Designing a minibinder for a YtkA-like domain protein

The target is a YtkA-like domain-containing protein from a Gemmatimonadaceae bacterium: MRLVQRGFTAMIALAIIVGCTARDPQAAIDTRMWTDDLTFRIRLSPRPPFAREDVIVKVVVADKESGAPVENGQGRIYAMSHDSVKVYDGLERGPEPGTYYAKLNFVTAGEWAIGLQFRRDSTKKLETMDWLQSVRNAR

The starting binder is a helical miniprotein of 63 residues: SPARRNMTEEERRRRFREIVAEAREEFARRRAARAAAAGVPVADLDDGFDFMEFLAEYYEENQ

Folding the sequences together gives this model.
């Protein structure tokens, strides 16, 4: 029994590490953020984004303590340029566990402040987080 | 498409939600077909067929 437990423990640790990174090899370059109880990973397509074309935004949300996907979340993503131009979209549930999709069109190149407003479900307050994103000239 | 250029922002947001719903259904059908061709259950399919990439192409073709 003890020999099986040593091998079992090692296998579990390896499987967890592989499962967290191998299932999504680009996860290491996602934008990562968190609140007190949630984790967020955000990806843009294309990456980097270009002005004047649609950019698909993927948001993956999980419970911070358990890692369980958050399936009933609500929110929106928005962006503001230094010229105070605003764009936004609501999050739409995707088929992957805890995933949400939106579309942004950055009307000008340059630095944008992208913000995410999100709540775990309709009984919670919306939480806001933001980051800077460089947007390439239209191609 | 000219139709996309004439839409209001609210109409474009509504259209995107519709496209995501349609893309989910089509993606599921294509995953099922790929799994059948590979002789594996859908849950075990690991052929690199990614929803975000599919959605990006699907949206471009259907907006």
């Amino acid at each position: 029994m003890r020999l099986v437990q040593r091998g079992f423990t090692a296998m579990i640790a390896l499987a967890i590490i592989v499962g967290c990174t191998a299932r999504d090899p680009q996860a290491a370059i996602d934008t990562r953020m968190w609140t007190d109880d949630l984790t967020f990973r955000i990806r843009l397509s294309p990456r980097p984004p270009f002005a004047r074309e649609d950019v698909i935004v993927k948001v993956v949300v999980a419970d911070k303590e358990s890692g369980a996907p958050v399936e009933n979340g609500q929110g929106r993503i928005y962006a503001m340029s230094h010229d105070s131009v605003k764009v936004y979209d609501g999050l739409e549930r995707g088929p992957e566990p805890g995933t949400y999709y939106a579309k942004l069109n950055f009307v000008t190149a340059g630095e944008w402040a992208i913000g995410l407003q999100f709540r775990r479900d309709s009984t919670k307050k919306l939480e806001t987080m933001d980051w800077l994103q460089s947007v390439r000239n239209a191609r | 498409s000219p139709a996309r250029r004439n839409m209001t922002e609210e109409e474009r947001r509504r259209r995107f939600r519709e496209i995501v719903a349609e893309a989910r259904e089509e993606f599921a059908r294509r995953r099922a077909a790929r799994a059948a061709a590979a002789g594996v259950p859908v849950a075990d399919l690991d052929d690199g067929f990614d929803f975000m990439e599919f959605l990006a192409e699907y949206y471009e073709e259907n907006q």

The site spans strands of the target carrying Arg43 to Ser45, Ile56 to Lys58, Tyr88, Asp89 and Tyr101 to Lys103, with loops supplying Asp54 and Glu92 to Glu96. The binder meets it mainly through its second and third helices. All structures and outcomes here come from a structural model and have not been verified by experiment.

Every substitution is in the binder, and each variant is compared with the reference, the best design so far, which at first is the starting binder.

The first variant combines Arg13 to Ser with Tyr59 to Gln, and predicted binding is reduced. Arg13, in the second helix, hydrogen bonds to the target's Tyr88 and rests against it and Asp89. Tyr59, in the third, hydrogen bonds to the target's Asp54 and leans on Lys103. Serine has little reach and glutamine lacks a ring, so either could contribute. The model cannot place this variant reliably.

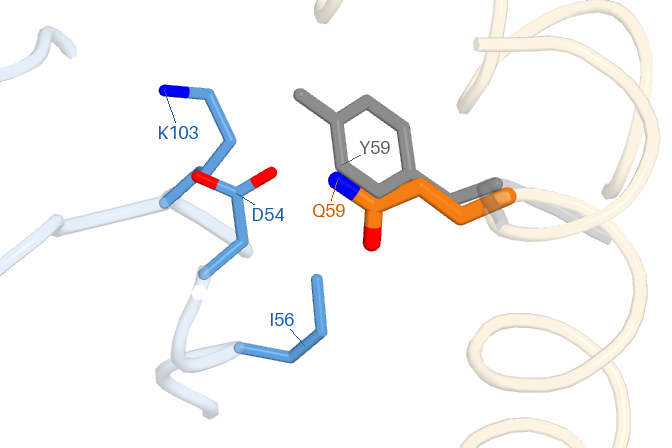
Tyr59 to Gln, overlaid on the reference pose near target Asp54, Ile56 and Lys103; close-ups show the old side chain in gray, the new one in orange and target residues in blue. The close-ups each come from a single predicted structure, whose polar contacts are dashed; the discussion ignores those that don't recur across predictions.

Arg17 to Tyr, in the second helix, is predicted to diminish binding and leaves the docking uncertain. The arginine lies against the target's Glu92. A flexible, positive side chain plausibly suits that acidic neighbor better than a neutral ring does.

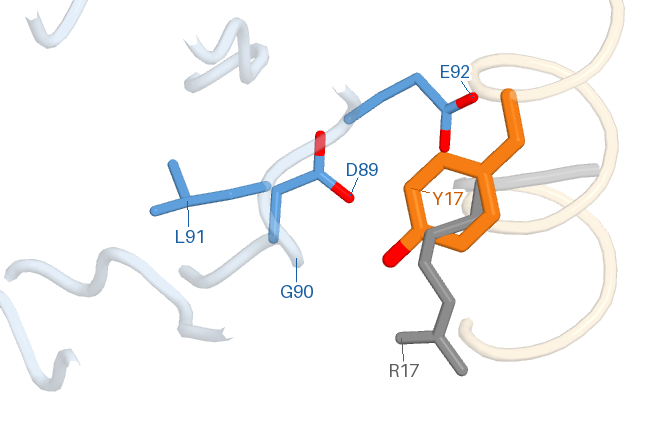
Arg17 to Tyr, with target Asp89 through Glu92.

Arg13 to Glu together with Phe16 to Leu comes out behind in the prediction, with no dependable placement. Glutamate puts a negative charge where arginine met the target's Asp89. Leucine removes a second-helix ring that sits against the target's Ile56, Ala102 and Lys103. This pairing cannot separate the two effects.

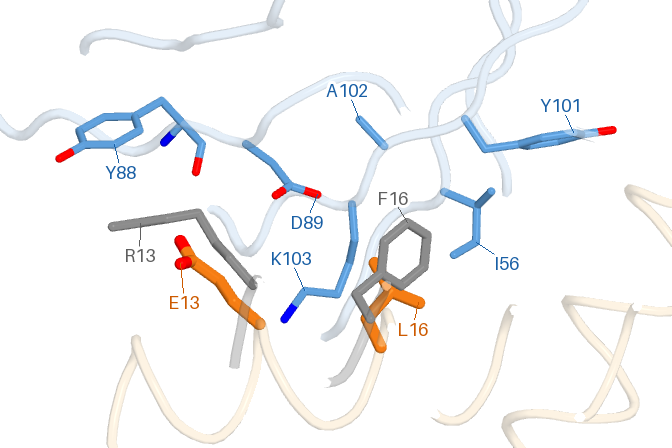
Arg13 to Glu and Phe16 to Leu, with target Ile56, Tyr88, Asp89 and Tyr101 to Lys103.

Phe16 to Leu on its own is also predicted to be harmful, and the binder's position is again unresolved. Leucine is still hydrophobic, so the patch around the target's Ile56 and Ala102 appears to need the size or flat shape of phenylalanine as well.

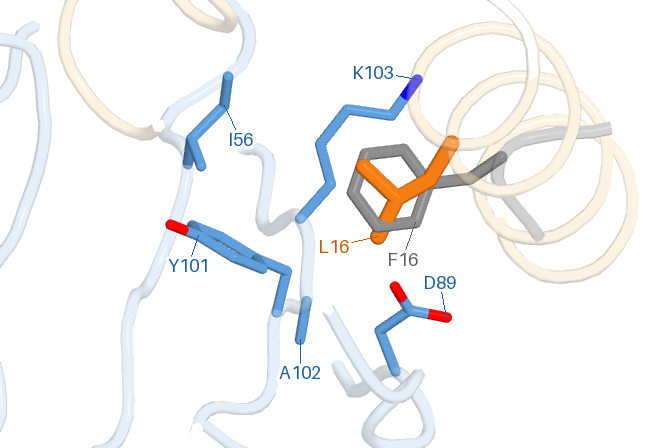
Phe16 to Leu, with target Ile56, Asp89 and Tyr101 to Lys103.

With Phe16 to Val and Met52 to Glu, the binder is predicted to bind worse and finds no clear fit. Valine shrinks position 16 further. Met52, in the third helix, nestles among the target's Arg43, Leu44, Ser45, Ile56, Lys58 and Tyr101. Despite the basic residues there, burying a glutamate could be costly, though the valine might account for the loss.

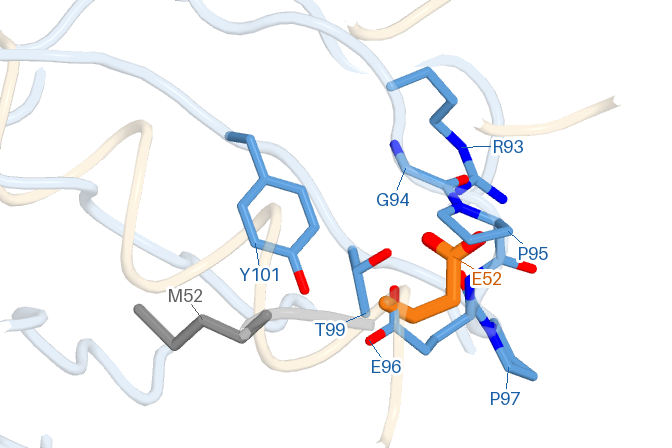
Met52 to Glu, overlaid on the reference pose, with target Arg93 to Pro97, Thr99 and Tyr101.

Asn6 to Gln leaves predicted binding essentially unchanged. Neither amide maintains contact with the target from this spot in the first helix. A salt bridge appears between the binder's Arg12 and the target's Asp54, but brings no clear advantage, and the starting binder remains the reference.

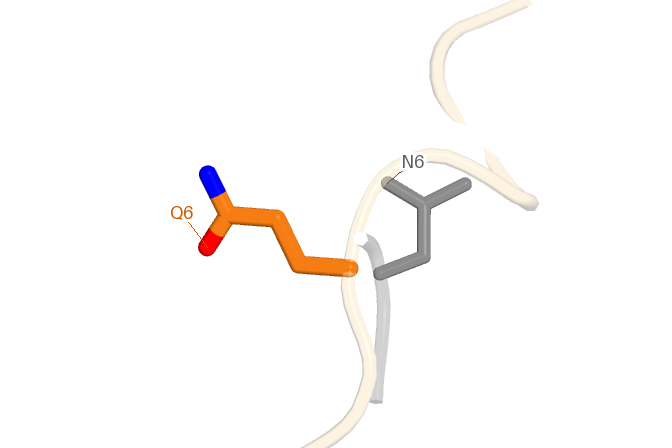
Asn6 to Gln, with no target residue close enough to draw.

Phe27 to Tyr with Ala38 to Arg, both in the second helix, is predicted to boost binding. Phe27 had no lasting contact, whereas the tyrosine settles against the target's Pro95. Aromatic rings often pair well with proline, making this a plausible source of the gain. Position 38 stays clear of the target with either residue, though an indirect contribution is possible. Both substitutions enter the reference.

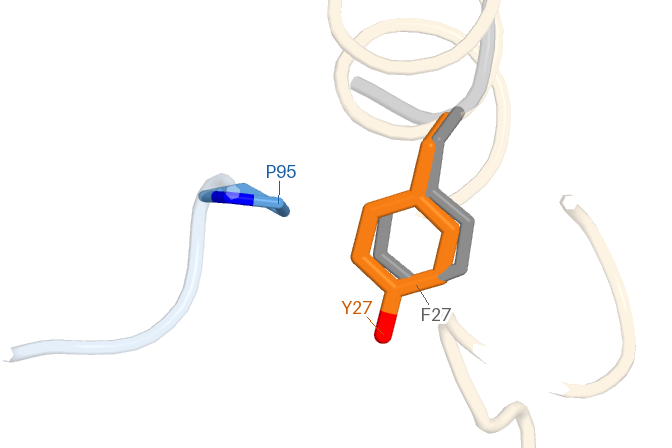
Phe27 to Tyr, with target Pro95.

Met7 to Arg with Pro41 to Ser comes out ahead in the prediction. Both positions are in loops and neither engages the target before or after, so the contacts offer no explanation. A more polar surface or altered loop flexibility might matter. The reference now carries this pair too.

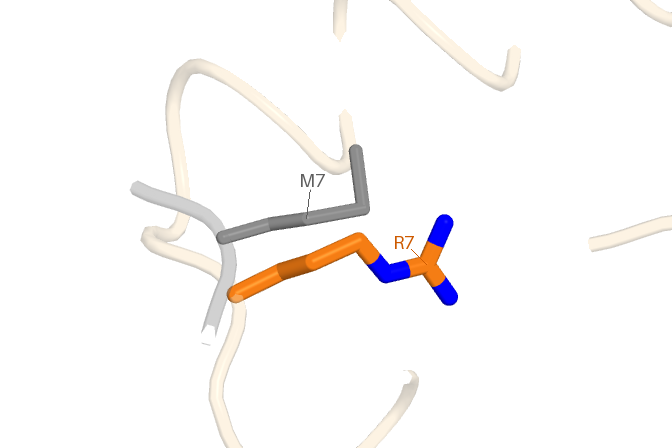
Met7 to Arg, with no target residue close enough to draw.

Glu9 to Asp with Phe16 to Tyr sharply reduces predicted binding, and the model loses any firm placement. Glu9, early in the second helix, has no regular partner on the target, while Phe16 now rests on the target's Tyr101, Ala102 and Lys103. An added hydroxyl may fit poorly there, but aspartate is also less favorable in helices, so the cause remains open.

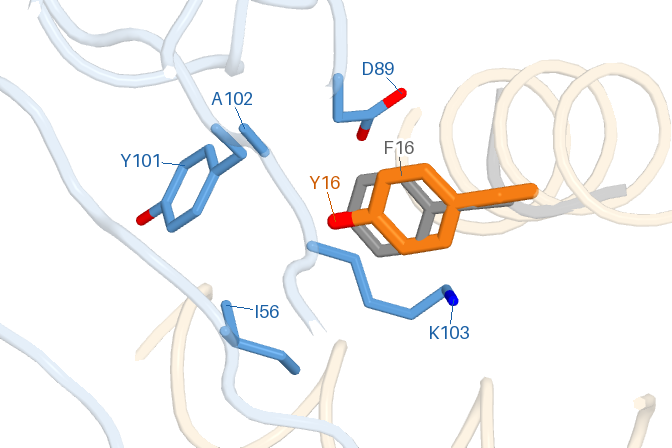
Phe16 to Tyr, with target Ile56, Asp89 and Tyr101 to Lys103.

For Tyr27 to Glu, predicted binding is reduced. The position's contact with the target's Pro95 disappears and the binder docks differently. This supports the idea that the tyrosine ring helps hold that loop in a way a charged, ringless side chain cannot.

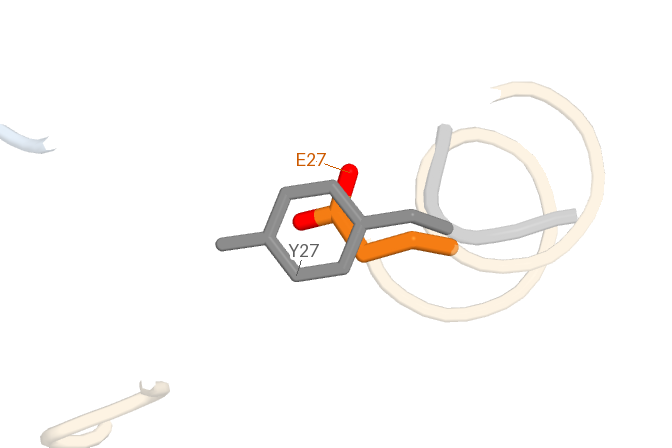
Tyr27 to Glu, with the old binder overlaid on the new pose and no target residue close enough to draw.

Phe51 to Met is predicted to bind much worse, leaving the arrangement of the complex in doubt. From the third helix, Phe51 lies against the target's Pro95, Glu96 and Tyr101. Methionine keeps the hydrophobic character but probably cannot replace a broad, rigid face next to the proline and tyrosine rings.

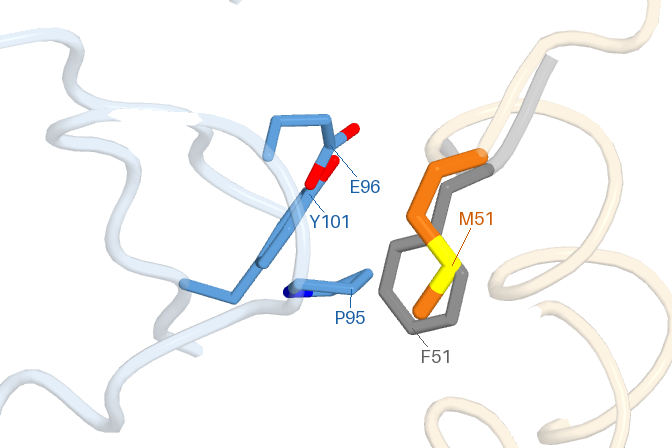
Phe51 to Met, with target Pro95, Glu96 and Tyr101.

Glu9 to Val with Arg13 to Phe falls far behind in the prediction. Phe13 still rests on the target's Tyr88 and Asp89, but arginine's hydrogen bond and positive charge are gone. Val9 only grazes the target's Tyr88, and the binder's Met52 adds contact with the target's Val57. Packing seems a poor replacement for arginine's polar interactions, although valine may share the blame.

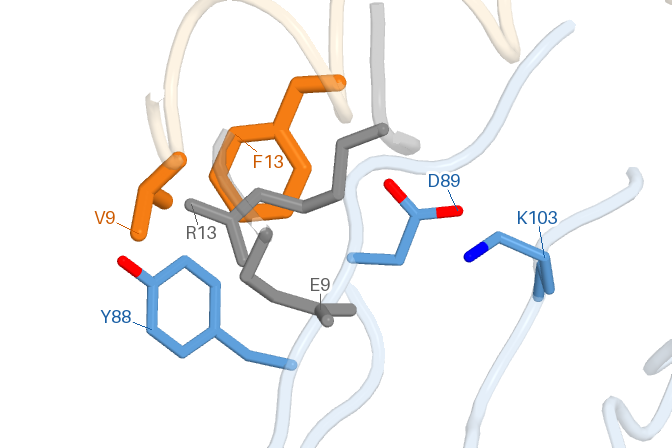
Glu9 to Val and Arg13 to Phe, with target Tyr88, Asp89 and Lys103.

Arg13 to Glu, this time alone, is predicted to be very harmful, and no trustworthy docking emerges. Glutamate cannot donate a hydrogen bond to the target's Tyr88 as arginine can, and it is likely repelled by Asp89. This isolates position 13 as important in its own right.

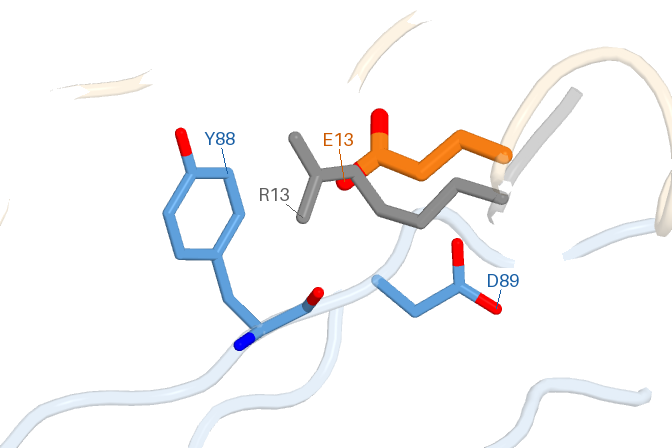
Arg13 to Glu, with target Tyr88 and Asp89.

Phe51 to Leu greatly diminishes predicted binding and leaves the binder without a definite position. Like methionine, leucine offers a nonpolar side chain without a ring. Together, these variants suggest that the target's Pro95 and Tyr101 favor an aromatic partner.

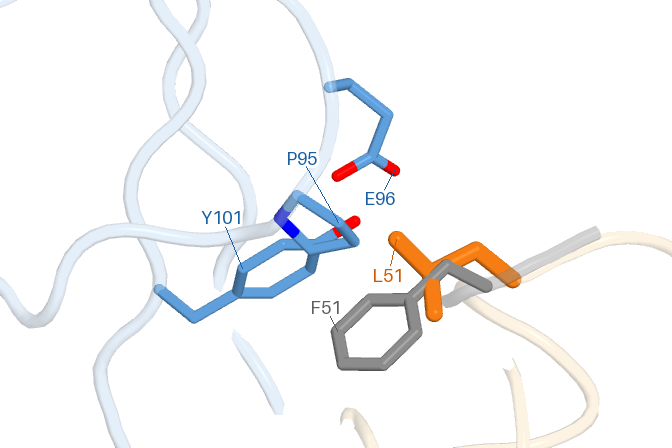
Phe51 to Leu, overlaid on the reference pose, with target Pro95, Glu96 and Tyr101.

With Met52 to Ala, predicted binding drops steeply and the fit becomes uncertain. Methionine is long and flexible enough to reach across the target's strands, from Arg43 and Ser45 to Ile56, Lys58 and Tyr101. A lone methyl group would leave most of that surface uncovered.

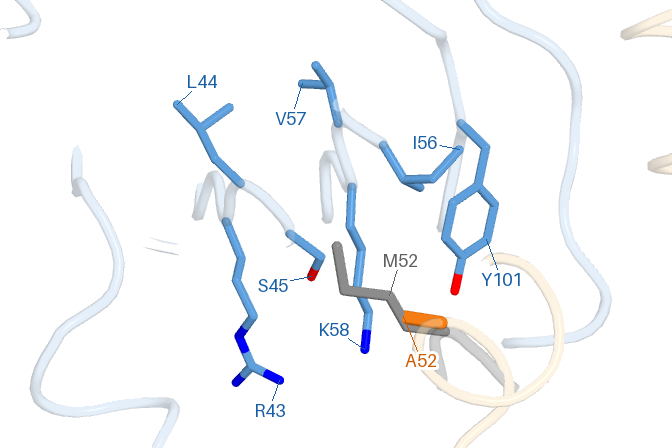
Met52 to Ala, with target Arg43 to Ser45, Ile56 to Lys58 and Tyr101.

Arg17 to Val is predicted to bind worse. The short valine no longer holds contact with the target's Glu92, the binder shifts, and its Arg13 loses touch with the target's Asp89. Given the tyrosine result, arginine's combination of reach and charge may help keep the second helix in register.

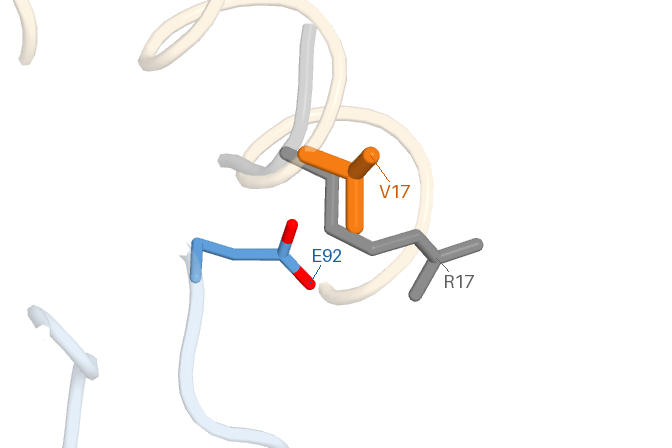
Arg17 to Val, with target Glu92.

Glu9 to Phe with Leu55 to Tyr comes out far behind in the prediction, with no settled binding mode. Leu55, in the third helix, fits against the target's Ile56 and Tyr101, where a larger ring could cause crowding. Phe9 puts a hydrophobic group at a position that had no stable contact. Neither substitution can be singled out.

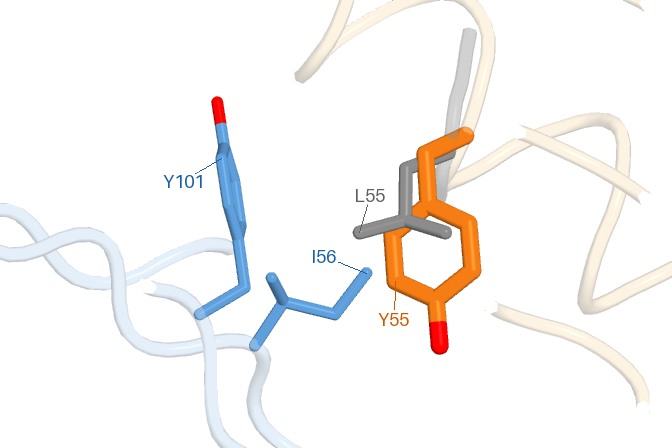
Leu55 to Tyr, with target Ile56 and Tyr101.

Met52 to Gly is predicted to diminish binding severely, and the model cannot seat the binder with any certainty. Glycine removes the side chain lying between the target's Ser45, Ile56 and their neighbors, and may also loosen the helix. Since helix-friendly alanine fares poorly too, lost packing is the simpler explanation.

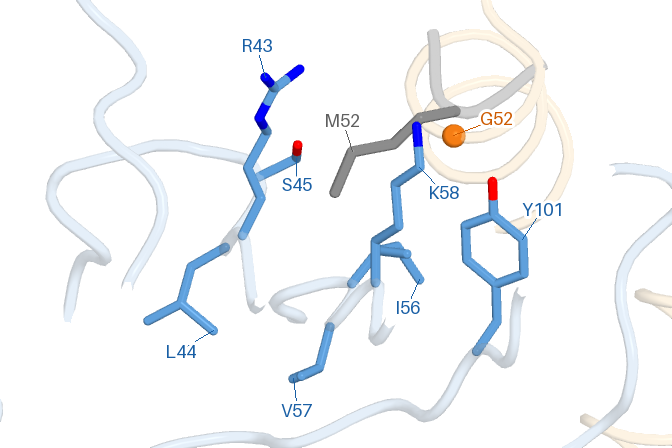
Met52 to Gly, with target Arg43 to Ser45, Ile56 to Lys58 and Tyr101.

For Ala21 to Pro, in the second helix, predicted binding is greatly improved. Neither residue stays in contact with the target, though the binder's Met52 now also reaches the target's Val57. That contact appeared in the poorly faring Val9 and Phe13 variant as well, so it hardly explains the gain. Proline often bends helices and might adjust how this one meets the site, but that is conjecture. This variant becomes the reference.

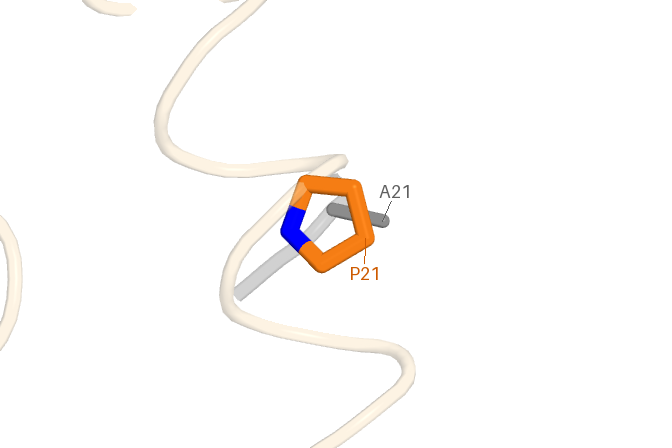
Ala21 to Pro, with no target residue close enough to draw.

The best design overall therefore carries Met7 to Arg, Ala21 to Pro, Phe27 to Tyr, Ala38 to Arg and Pro41 to Ser. It is predicted to bind far better than the starting binder, and the model is confident of its interface.

Its sequence is: SPARRNRTEEERRRRFREIVPEAREEYARRRAARAAARGVSVADLDDGFDFMEFLAEYYEENQ

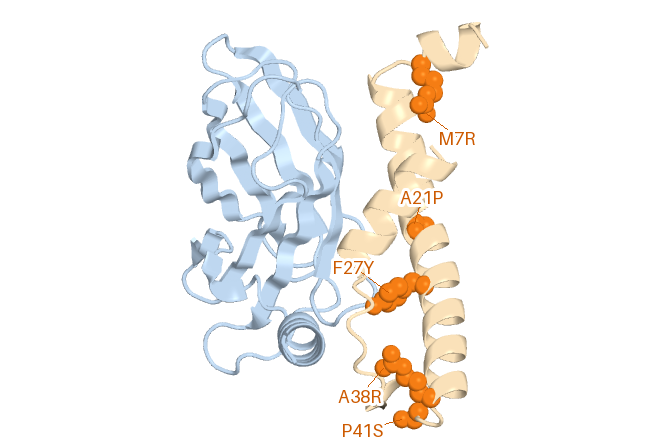
The final complex, with the target in pale blue, the binder in pale orange and side chains that differ from the start as orange spheres.

For this target, the predictions favor a hydrophobic center with polar contacts around it. The center wants phenylalanine at binder position 16 against the target's Ile56 and Ala102, phenylalanine at 51 against its Pro95 and Tyr101, and a long, nonpolar methionine at 52 across its strands. Around these, arginines at 13 and 17 suit the target's Tyr88, Asp89 and Glu92, and tyrosine at 27 suits its Pro95.

The binder's Val20, Arg24, Leu55 and Tyr59 also line the interface, with Arg24 hydrogen bonding to the backbone of the target's Arg93 and Tyr59 to its Asp54, but none is varied alone. The binder's Asp50 sits near the target's Glu96, a pairing of like charges whose cost is untested. Away from the interface, the predictions favor proline at 21, for reasons the contacts leave unclear.

They weigh against swapping the central phenylalanines for aliphatic residues, shrinking Met52, giving up either arginine at 13 or 17, and placing glutamate at 13 or 27.